# Nanobody mutations against a Benincaseae reverse transcriptase

Target, a reverse transcriptase from Benincaseae (possibly a single domain): MSCVVQSSLVIEIVRRQSEDINLQKKLEKSKKGLEVEFELRTDRAIVKQGRLCVSNISKLKNAILEEAHSATYTMHPGSTKMYRTLKKTYWWSGMKREIAEYVDRCLICQ

Starting nanobody: QVQLVESGGGLVQPGRSLRLSCAASGYTIEYFKMAWYRQAPGKQRELVASIDNLDSTEYADSVKGRFTISRDNGKNTVYLQMNSLKPEDTAVYYCNVGSGEYWGQGTQVTVSS

Here is the predicted structure of the unmutated complex.
């Protein structure tokens, strides 16, 4: 049986949602049927179509981007591949553009 | 419209207990960090206790072991159980949501002989 491990980054993302008034308003609209894309999961995470919503906090977004871009044996994936990978898990407004900007600023990828 | 209504305050003798309630309407407390603050005459408002969306709690050192914050998401209500009350606990107690975005009207707690 596989063990599910929830990272400290994911826990912090979820905790910071409780301080994100705009995300909370989107969830309330969804519960009233005005915008049906946002849900509350059983672990109290707010998701958009199953993707974990990340608040507009530079520290959290940068941690996600750095892990995906620099982690393990990968050779700094380009923006298209990085976006394809991250969108399976995360959502935030302007995500594709911000990933492209992050990759553009990477000295190794230049 | 978001509305927070505190209740349960009163005059009690030292050593006694009170339970404060904060009933919320216009939003769902399950998604928010909820907090109790207090303000004694001539002093700044101070954090007493908080509970986040994952039920993690924090307490001011002056109330640890005596006060317990909790919530009932089904009743959309946050509680503060206050045991072993002391005269220095005398204050107006305020409920807060959204990291200071919304406040209740306050409920007076007076601890004296």
């Amino acid at each position: 049986m596989s063990c599910v491990v929830q990272s400290s980054l994911v826990i912090e993302i979820v905790r910071r949602q409780s301080e994100d008034i705009n995300l909370q308003k989107k969830l309330e609209k969804s519960k009233k049927g005005l915008e049906v894309e946002f849900e509350l999961r059983t672990d109290r995470a707010i998701v958009k179509q199953g993707r974990l919503c990340v608040s507009n906090i530079s520290k959290l977004k940068n941690a996600i981007l750095e892990e995906a871009h620099s982690a393990t044996y990968t050779m700094h994936p380009g923006s298209t591949k990085m976006y394809r990978t991250l969108k399976k898990t995360y959502w935030w407004s302007g995500m594709k553009r911000e990933i492209a900007e992050y990759v553009d600023r990477c000295l190794i990828c230049q | 419209q978001v509305q927070l209504v505190e209740s349960g305050g009163g005059l009690v003798q030292p050593g006694r207990s009170l339970r404060l309630s904060c009933a919320a309407s216009g939003y769902t407390i399950e998604y928010f960090k909820m907090a109790w603050y207090r303000q004694a005459p001539g002093k700044q408002r101070e954090l007493v206790a908080s509970i986040d969306n994952l039920d993690s709690t924090e307490y001011a050192d002056s109330v640890k072991g005596r006060f317990t914050i909790s919530r009932d998401n089904g009743k959309n209500t946050v509680y503060l159980q206050m045991n072993s009350l002391k005269p220095e606990d005398t204050a107006v107690y305020y409920c807060n949501v959204g990291s200071g975005e919304y406040w209740g009207q306050g409920t007076q707690v007076t601890v004296s002989s």

The site is mostly helical, running from target Ile11 to Lys32, with Leu40, Asp43 and Arg44 alongside. The binder's CDR2 lies against target Val14, Arg15, Ser18 and Arg44, while CDR1 extends toward Gln24, Lys31 and Leu40.

Residues are numbered sequentially along each chain, not by an antibody scheme. Each mutant is made from the incumbent, the best nanobody so far. All structures and binding outcomes here are computed predictions rather than measurements.

## 1. Serine 56 to arginine

Changing serine 56 to arginine in CDR2 leaves computed binding about level. Serine only grazes target Arg15, whereas arginine rests against it. Repulsion between the positive charges may cancel the added contact. Ser56 stays.

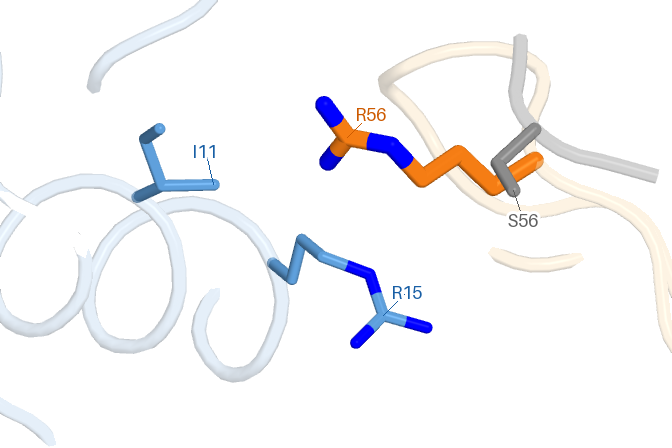
Serine 56 to arginine, with the old side chain gray, the new one orange, and target Ile11 and Arg15 blue. Dashes in these pictures mark polar contacts in a single prediction; only those that persist from model to model count as bonds in the text.

## 2. Leucine 54 to phenylalanine

Mutating leucine 54 to phenylalanine in CDR2 is computed to be strongly unfavorable. Leucine nestles among target Val14, Arg15 and Arg44. The mutant cannot be placed reliably on the target, perhaps because a rigid ring does not fit that space.

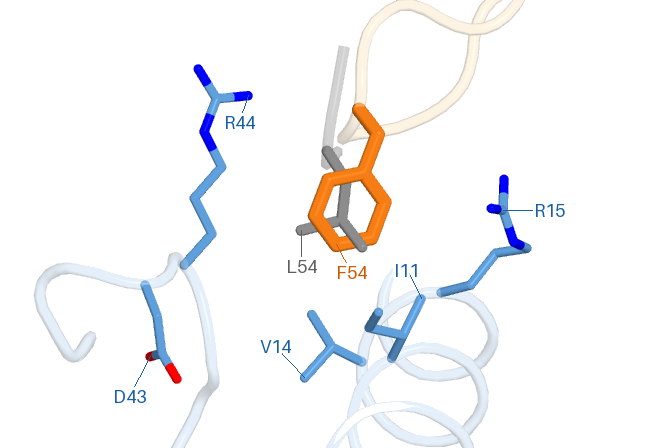
Leucine 54 to phenylalanine near target Val14, Arg15 and Arg44.

## 3. Serine 56 to aspartate

Serine 56 to aspartate is computed to be roughly neutral and is not kept. The new carboxylate forms a salt bridge with target Arg15, but binder Asp52 loses its packing against that residue, so one interaction may simply replace another.

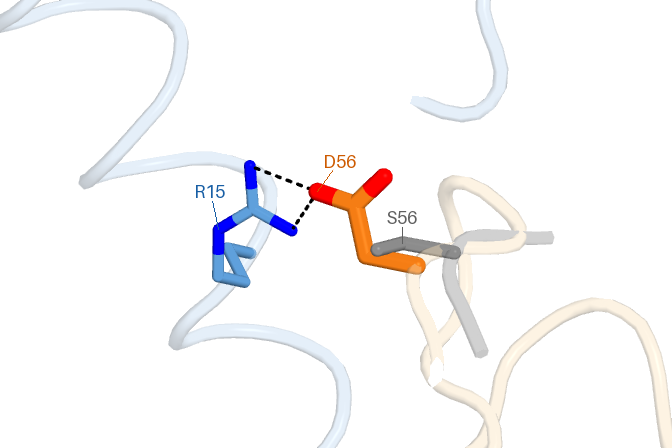
Serine 56 to aspartate beside target Arg15.

## 4. Tyrosine 27 to lysine and glutamate 30 to phenylalanine

Together, tyrosine 27 to lysine and glutamate 30 to phenylalanine in CDR1 make little difference to computed binding. Lys27 leans on target Glu28, which tyrosine hardly reaches. Phe30 meets the hydrophobic target Leu40 but gives up glutamate's packing and salt bridge with Arg44. Binder Tyr31 also stops packing against target Lys31. Gains and losses seem to balance, and neither mutation is kept.

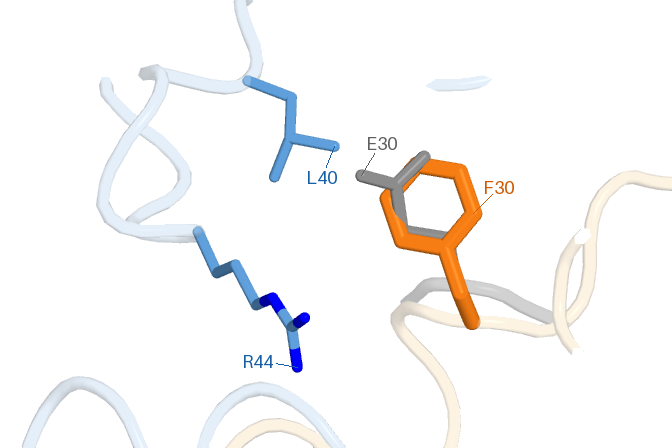
Glutamate 30 to phenylalanine with target Leu40 and Arg44.

## 5. Aspartate 52 to asparagine

With aspartate 52 changed to asparagine in CDR2, computed binding goes down. Aspartate lies against target Arg15 and forms a salt bridge with it. The mutant has no dependable bound model, but asparagine is similar in size and uncharged, which points to the missing charge.

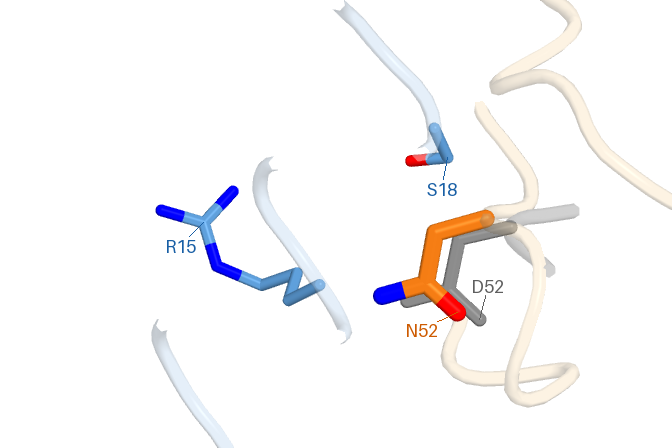
Aspartate 52 to asparagine near target Arg15 and Ser18.

## 6. Asparagine 53 to alanine

Asparagine 53 to alanine, also in CDR2, sends computed binding sharply down. Asparagine hydrogen-bonds to the backbone of target Val14, touches Ser18, and bonds to Arg44 through its own backbone. The mutant's placement is uncertain, plausibly because a methyl group cannot anchor the loop as the amide does.

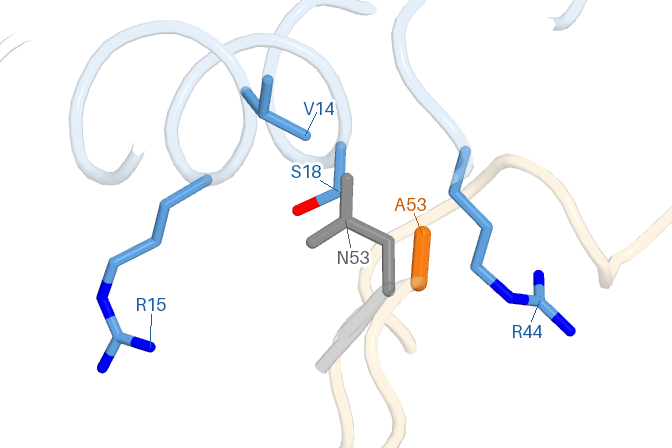
Asparagine 53 to alanine among target Val14, Ser18 and Arg44.

## 7. Tyrosine 31 to serine

Changing tyrosine 31 to serine in CDR1 is computed to be favorable. Tyrosine's hydrogen bond and packing with target Lys31 disappear, while the backbone hydrogen bond to Gln24 and the contact with Leu40 remain. Serine adds a side-chain hydrogen bond to target Gln24, suggesting that a hydroxyl close to the backbone suits this spot. This mutant becomes the incumbent.

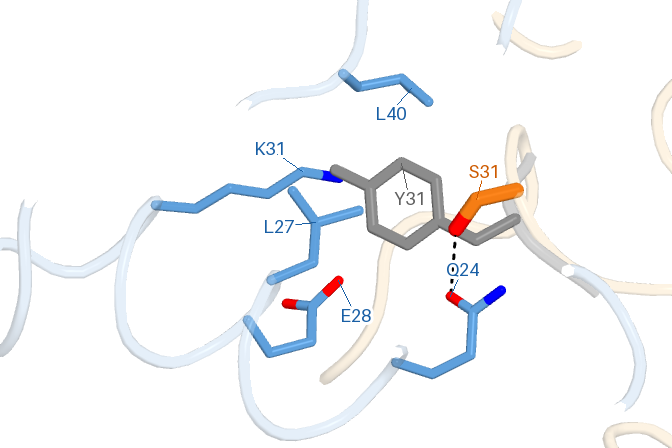
Tyrosine 31 to serine with target Gln24, Lys31 and Leu40.

## 8. Leucine 54 to phenylalanine, with Ser31 present

On the new incumbent, leucine 54 to phenylalanine is again computed to be highly unfavorable. Leucine here contacts target Val14 and Arg15, and the mutant yields no trustworthy complex. Ser31 apparently does nothing to accommodate the ring.

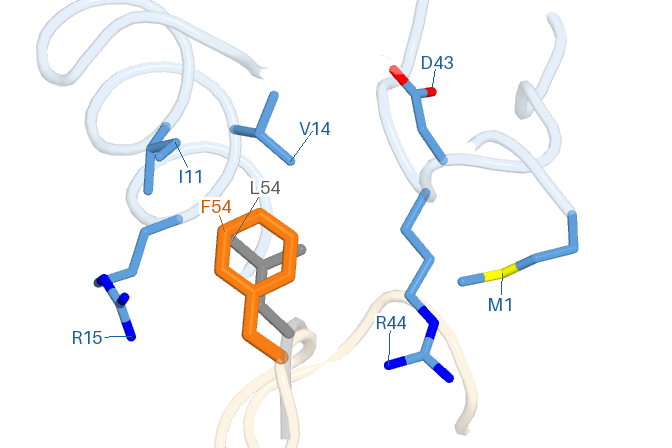
Leucine 54 to phenylalanine beside target Ile11, Val14, Arg15 and Arg44.

## 9. Aspartate 52 to glutamate

Aspartate 52 to glutamate brings computed binding down. Glutamate still touches target Arg15 but forms no salt bridge, and binder Leu54 loses its contact with that arginine. Negative charge alone seems insufficient: the extra methylene probably misplaces the carboxylate.

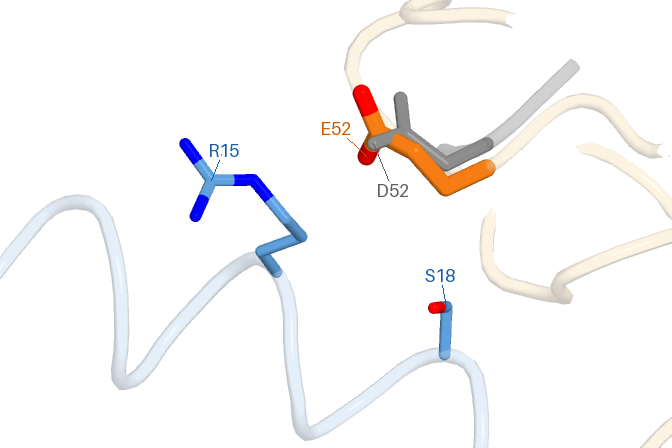
Aspartate 52 to glutamate near target Arg15 and Ser18.

## 10. Glycine 98 to asparagine

When glycine 98 in CDR3 changes to asparagine, computed binding holds about steady. Glycine has no consistent target contact, while asparagine hydrogen-bonds to the backbone of target Ser18 and rests against Glu19. The contacts do not explain the lack of gain. Gly98 stays.

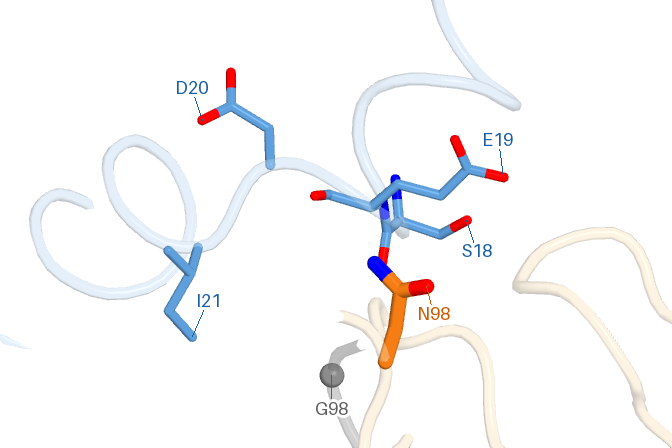
Glycine 98 to asparagine beside target Ser18 and Glu19.

## 11. Asparagine 53 to tyrosine

Mutating asparagine 53 to tyrosine is computed to be very unfavorable. No convincing bound arrangement emerges. Tyrosine can form hydrogen bonds, but it is probably too long and bulky to reproduce asparagine's fit against target Ser18 and the Val14 backbone.

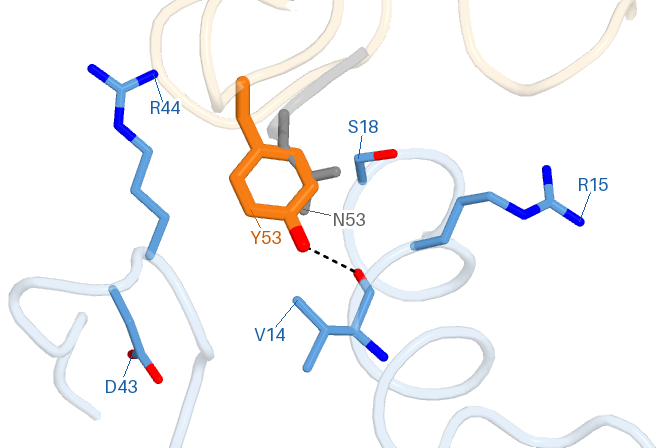
Asparagine 53 to tyrosine among target Val14, Ser18 and Arg44.

## 12. Phenylalanine 32 to isoleucine and serine 56 to arginine

With phenylalanine 32 to isoleucine in CDR1 and serine 56 to arginine in CDR2, computed binding goes up. Isoleucine keeps phenylalanine's contact with target Gln24, and arginine adds packing against target Arg15 despite their like charges. Arg56 alone is neutral in mutant 1, which hints that the smaller Ile32 matters. However, the background differs and Ile32 is not tested alone, so the gain belongs to the pair. Both join the incumbent.

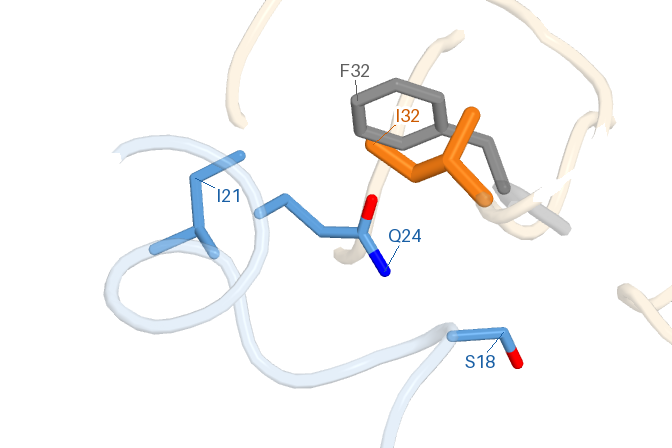
Phenylalanine 32 to isoleucine with target Ser18, Ile21 and Gln24.

## 13. Asparagine 53 to threonine

Asparagine 53 to threonine takes computed binding far down. The mutant cannot be positioned with confidence. Threonine is polar, but its short, branched side chain likely cannot supply asparagine's hydrogen bond to the backbone of target Val14.

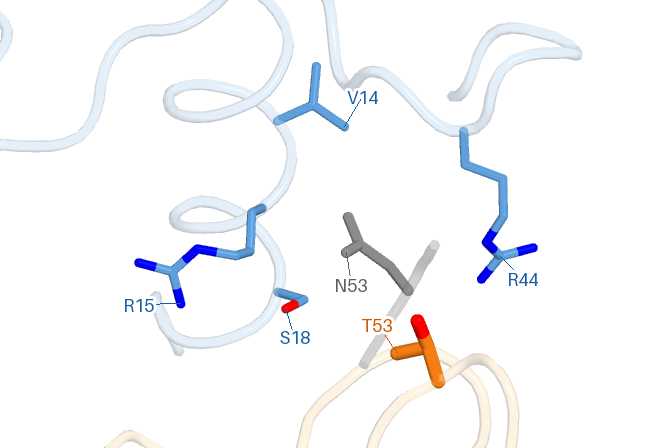
Asparagine 53 to threonine near target Val14, Ser18 and Arg44.

## 14. Isoleucine 29 to valine

Shortening isoleucine 29 to valine in CDR1 is computed to be favorable. Neither residue makes lasting contact with the target, and binder Glu101 loses its packing against target Ile21, so the contacts do not account for the gain. A subtle change in how the loop sits is one possibility. Val29 is carried forward.

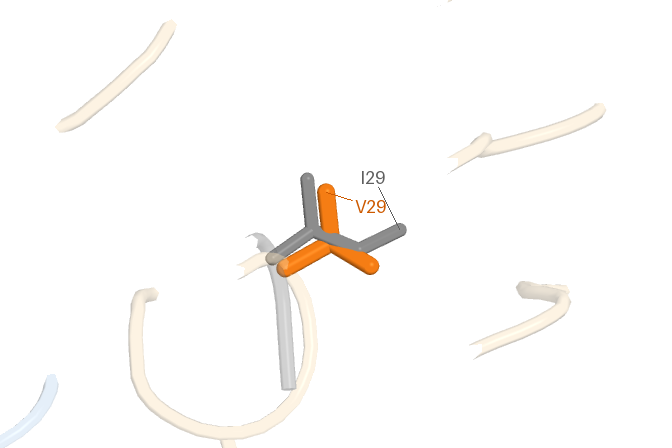
Isoleucine 29 to valine, with no target residue close enough to be drawn.

## 15. Glycine 26 to tyrosine

Changing glycine 26 to tyrosine in CDR1 leaves computed binding essentially unchanged. The ring lies against target Glu28, which glycine only brushes, and binder Tyr27 gains contact with target Ile21. Losing glycine's backbone freedom may offset this packing. The incumbent stands.

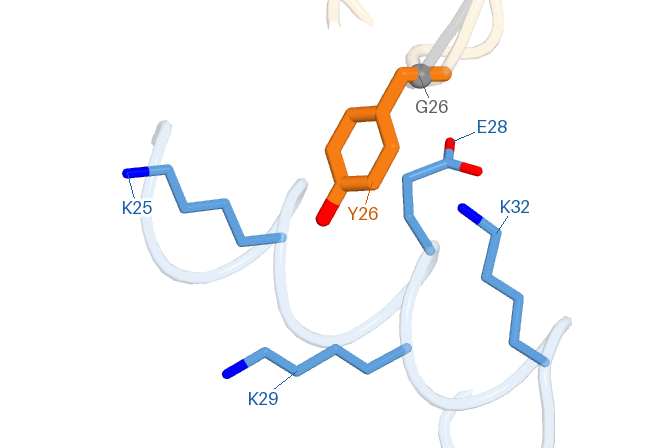
Glycine 26 to tyrosine near target Lys25, Glu28, Lys29 and Lys32.

## 16. Asparagine 53 to serine and arginine 56 to serine

Combining asparagine 53 to serine with arginine 56 to serine is computed to be unfavorable. Ser53 keeps the backbone hydrogen bond to target Arg44 but loses the bond to Val14 and the packing against Ser18. Ser56 lets go of target Arg15, and binder Asp55 loses its salt bridge with target Arg44. The other mutations at position 53 make Ser53 a likely contributor, though the effects are not separated here. Neither mutation is kept.

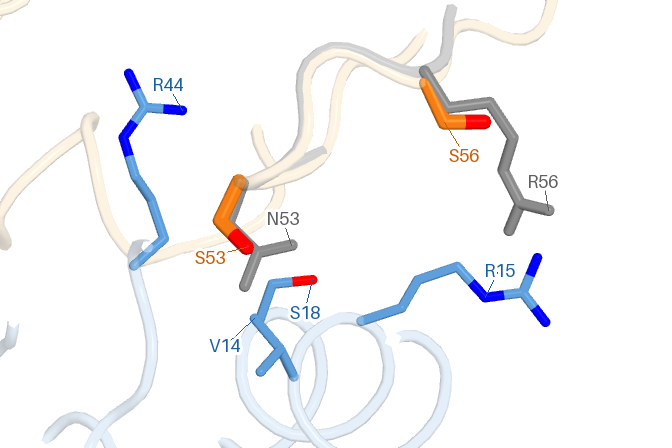
Asparagine 53 to serine and arginine 56 to serine with target Val14, Arg15, Ser18 and Arg44.

## The final design

The best design overall is mutant 14: QVQLVESGGGLVQPGRSLRLSCAASGYTVESIKMAWYRQAPGKQRELVASIDNLDRTEYADSVKGRFTISRDNGKNTVYLQMNSLKPEDTAVYYCNVGSGEYWGQGTQVTVSS

It carries isoleucine 29 to valine, tyrosine 31 to serine, phenylalanine 32 to isoleucine and serine 56 to arginine. Its computed binding is far above that of the starting nanobody, and its interface is predicted with confidence.

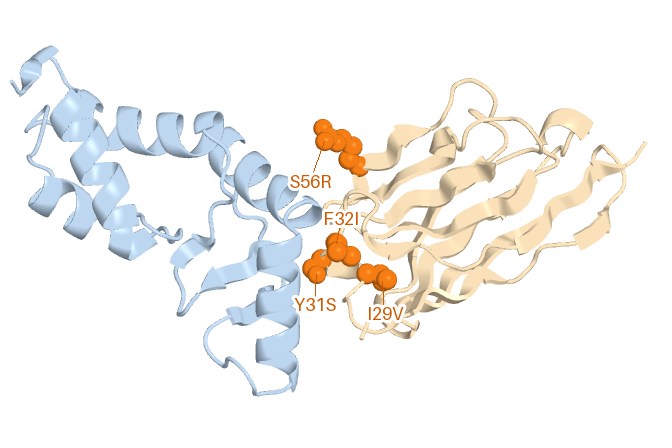
The final complex, with the target pale blue, the binder pale orange and the side chains that differ from the start as orange spheres.

## What this target wants from a binder

In CDR2, the predictions favor a precise fit: a short acid, Asp52, for target Arg15; an amide, Asn53, for the target Val14 backbone; and an aliphatic side chain, Leu54, among target Val14, Arg15 and Arg44.

In CDR1, they favor the smaller Ser31 and Ile32 at target Gln24, the latter tested only alongside Arg56, and Val29, which has no steady target contact. In the final model, binder Glu30 and Asp55 also form salt bridges with target Arg44, binder Lys33 pairs with target Glu19, and binder Thr28 hydrogen-bonds to target Glu28 and Lys31, though no mutant isolates these contributions.

The predictions argue against replacing Asn53, neutralizing or lengthening Asp52, or putting phenylalanine at position 54. Extra contacts at binder positions 26, 56 or 98 bring no computed gain on their own.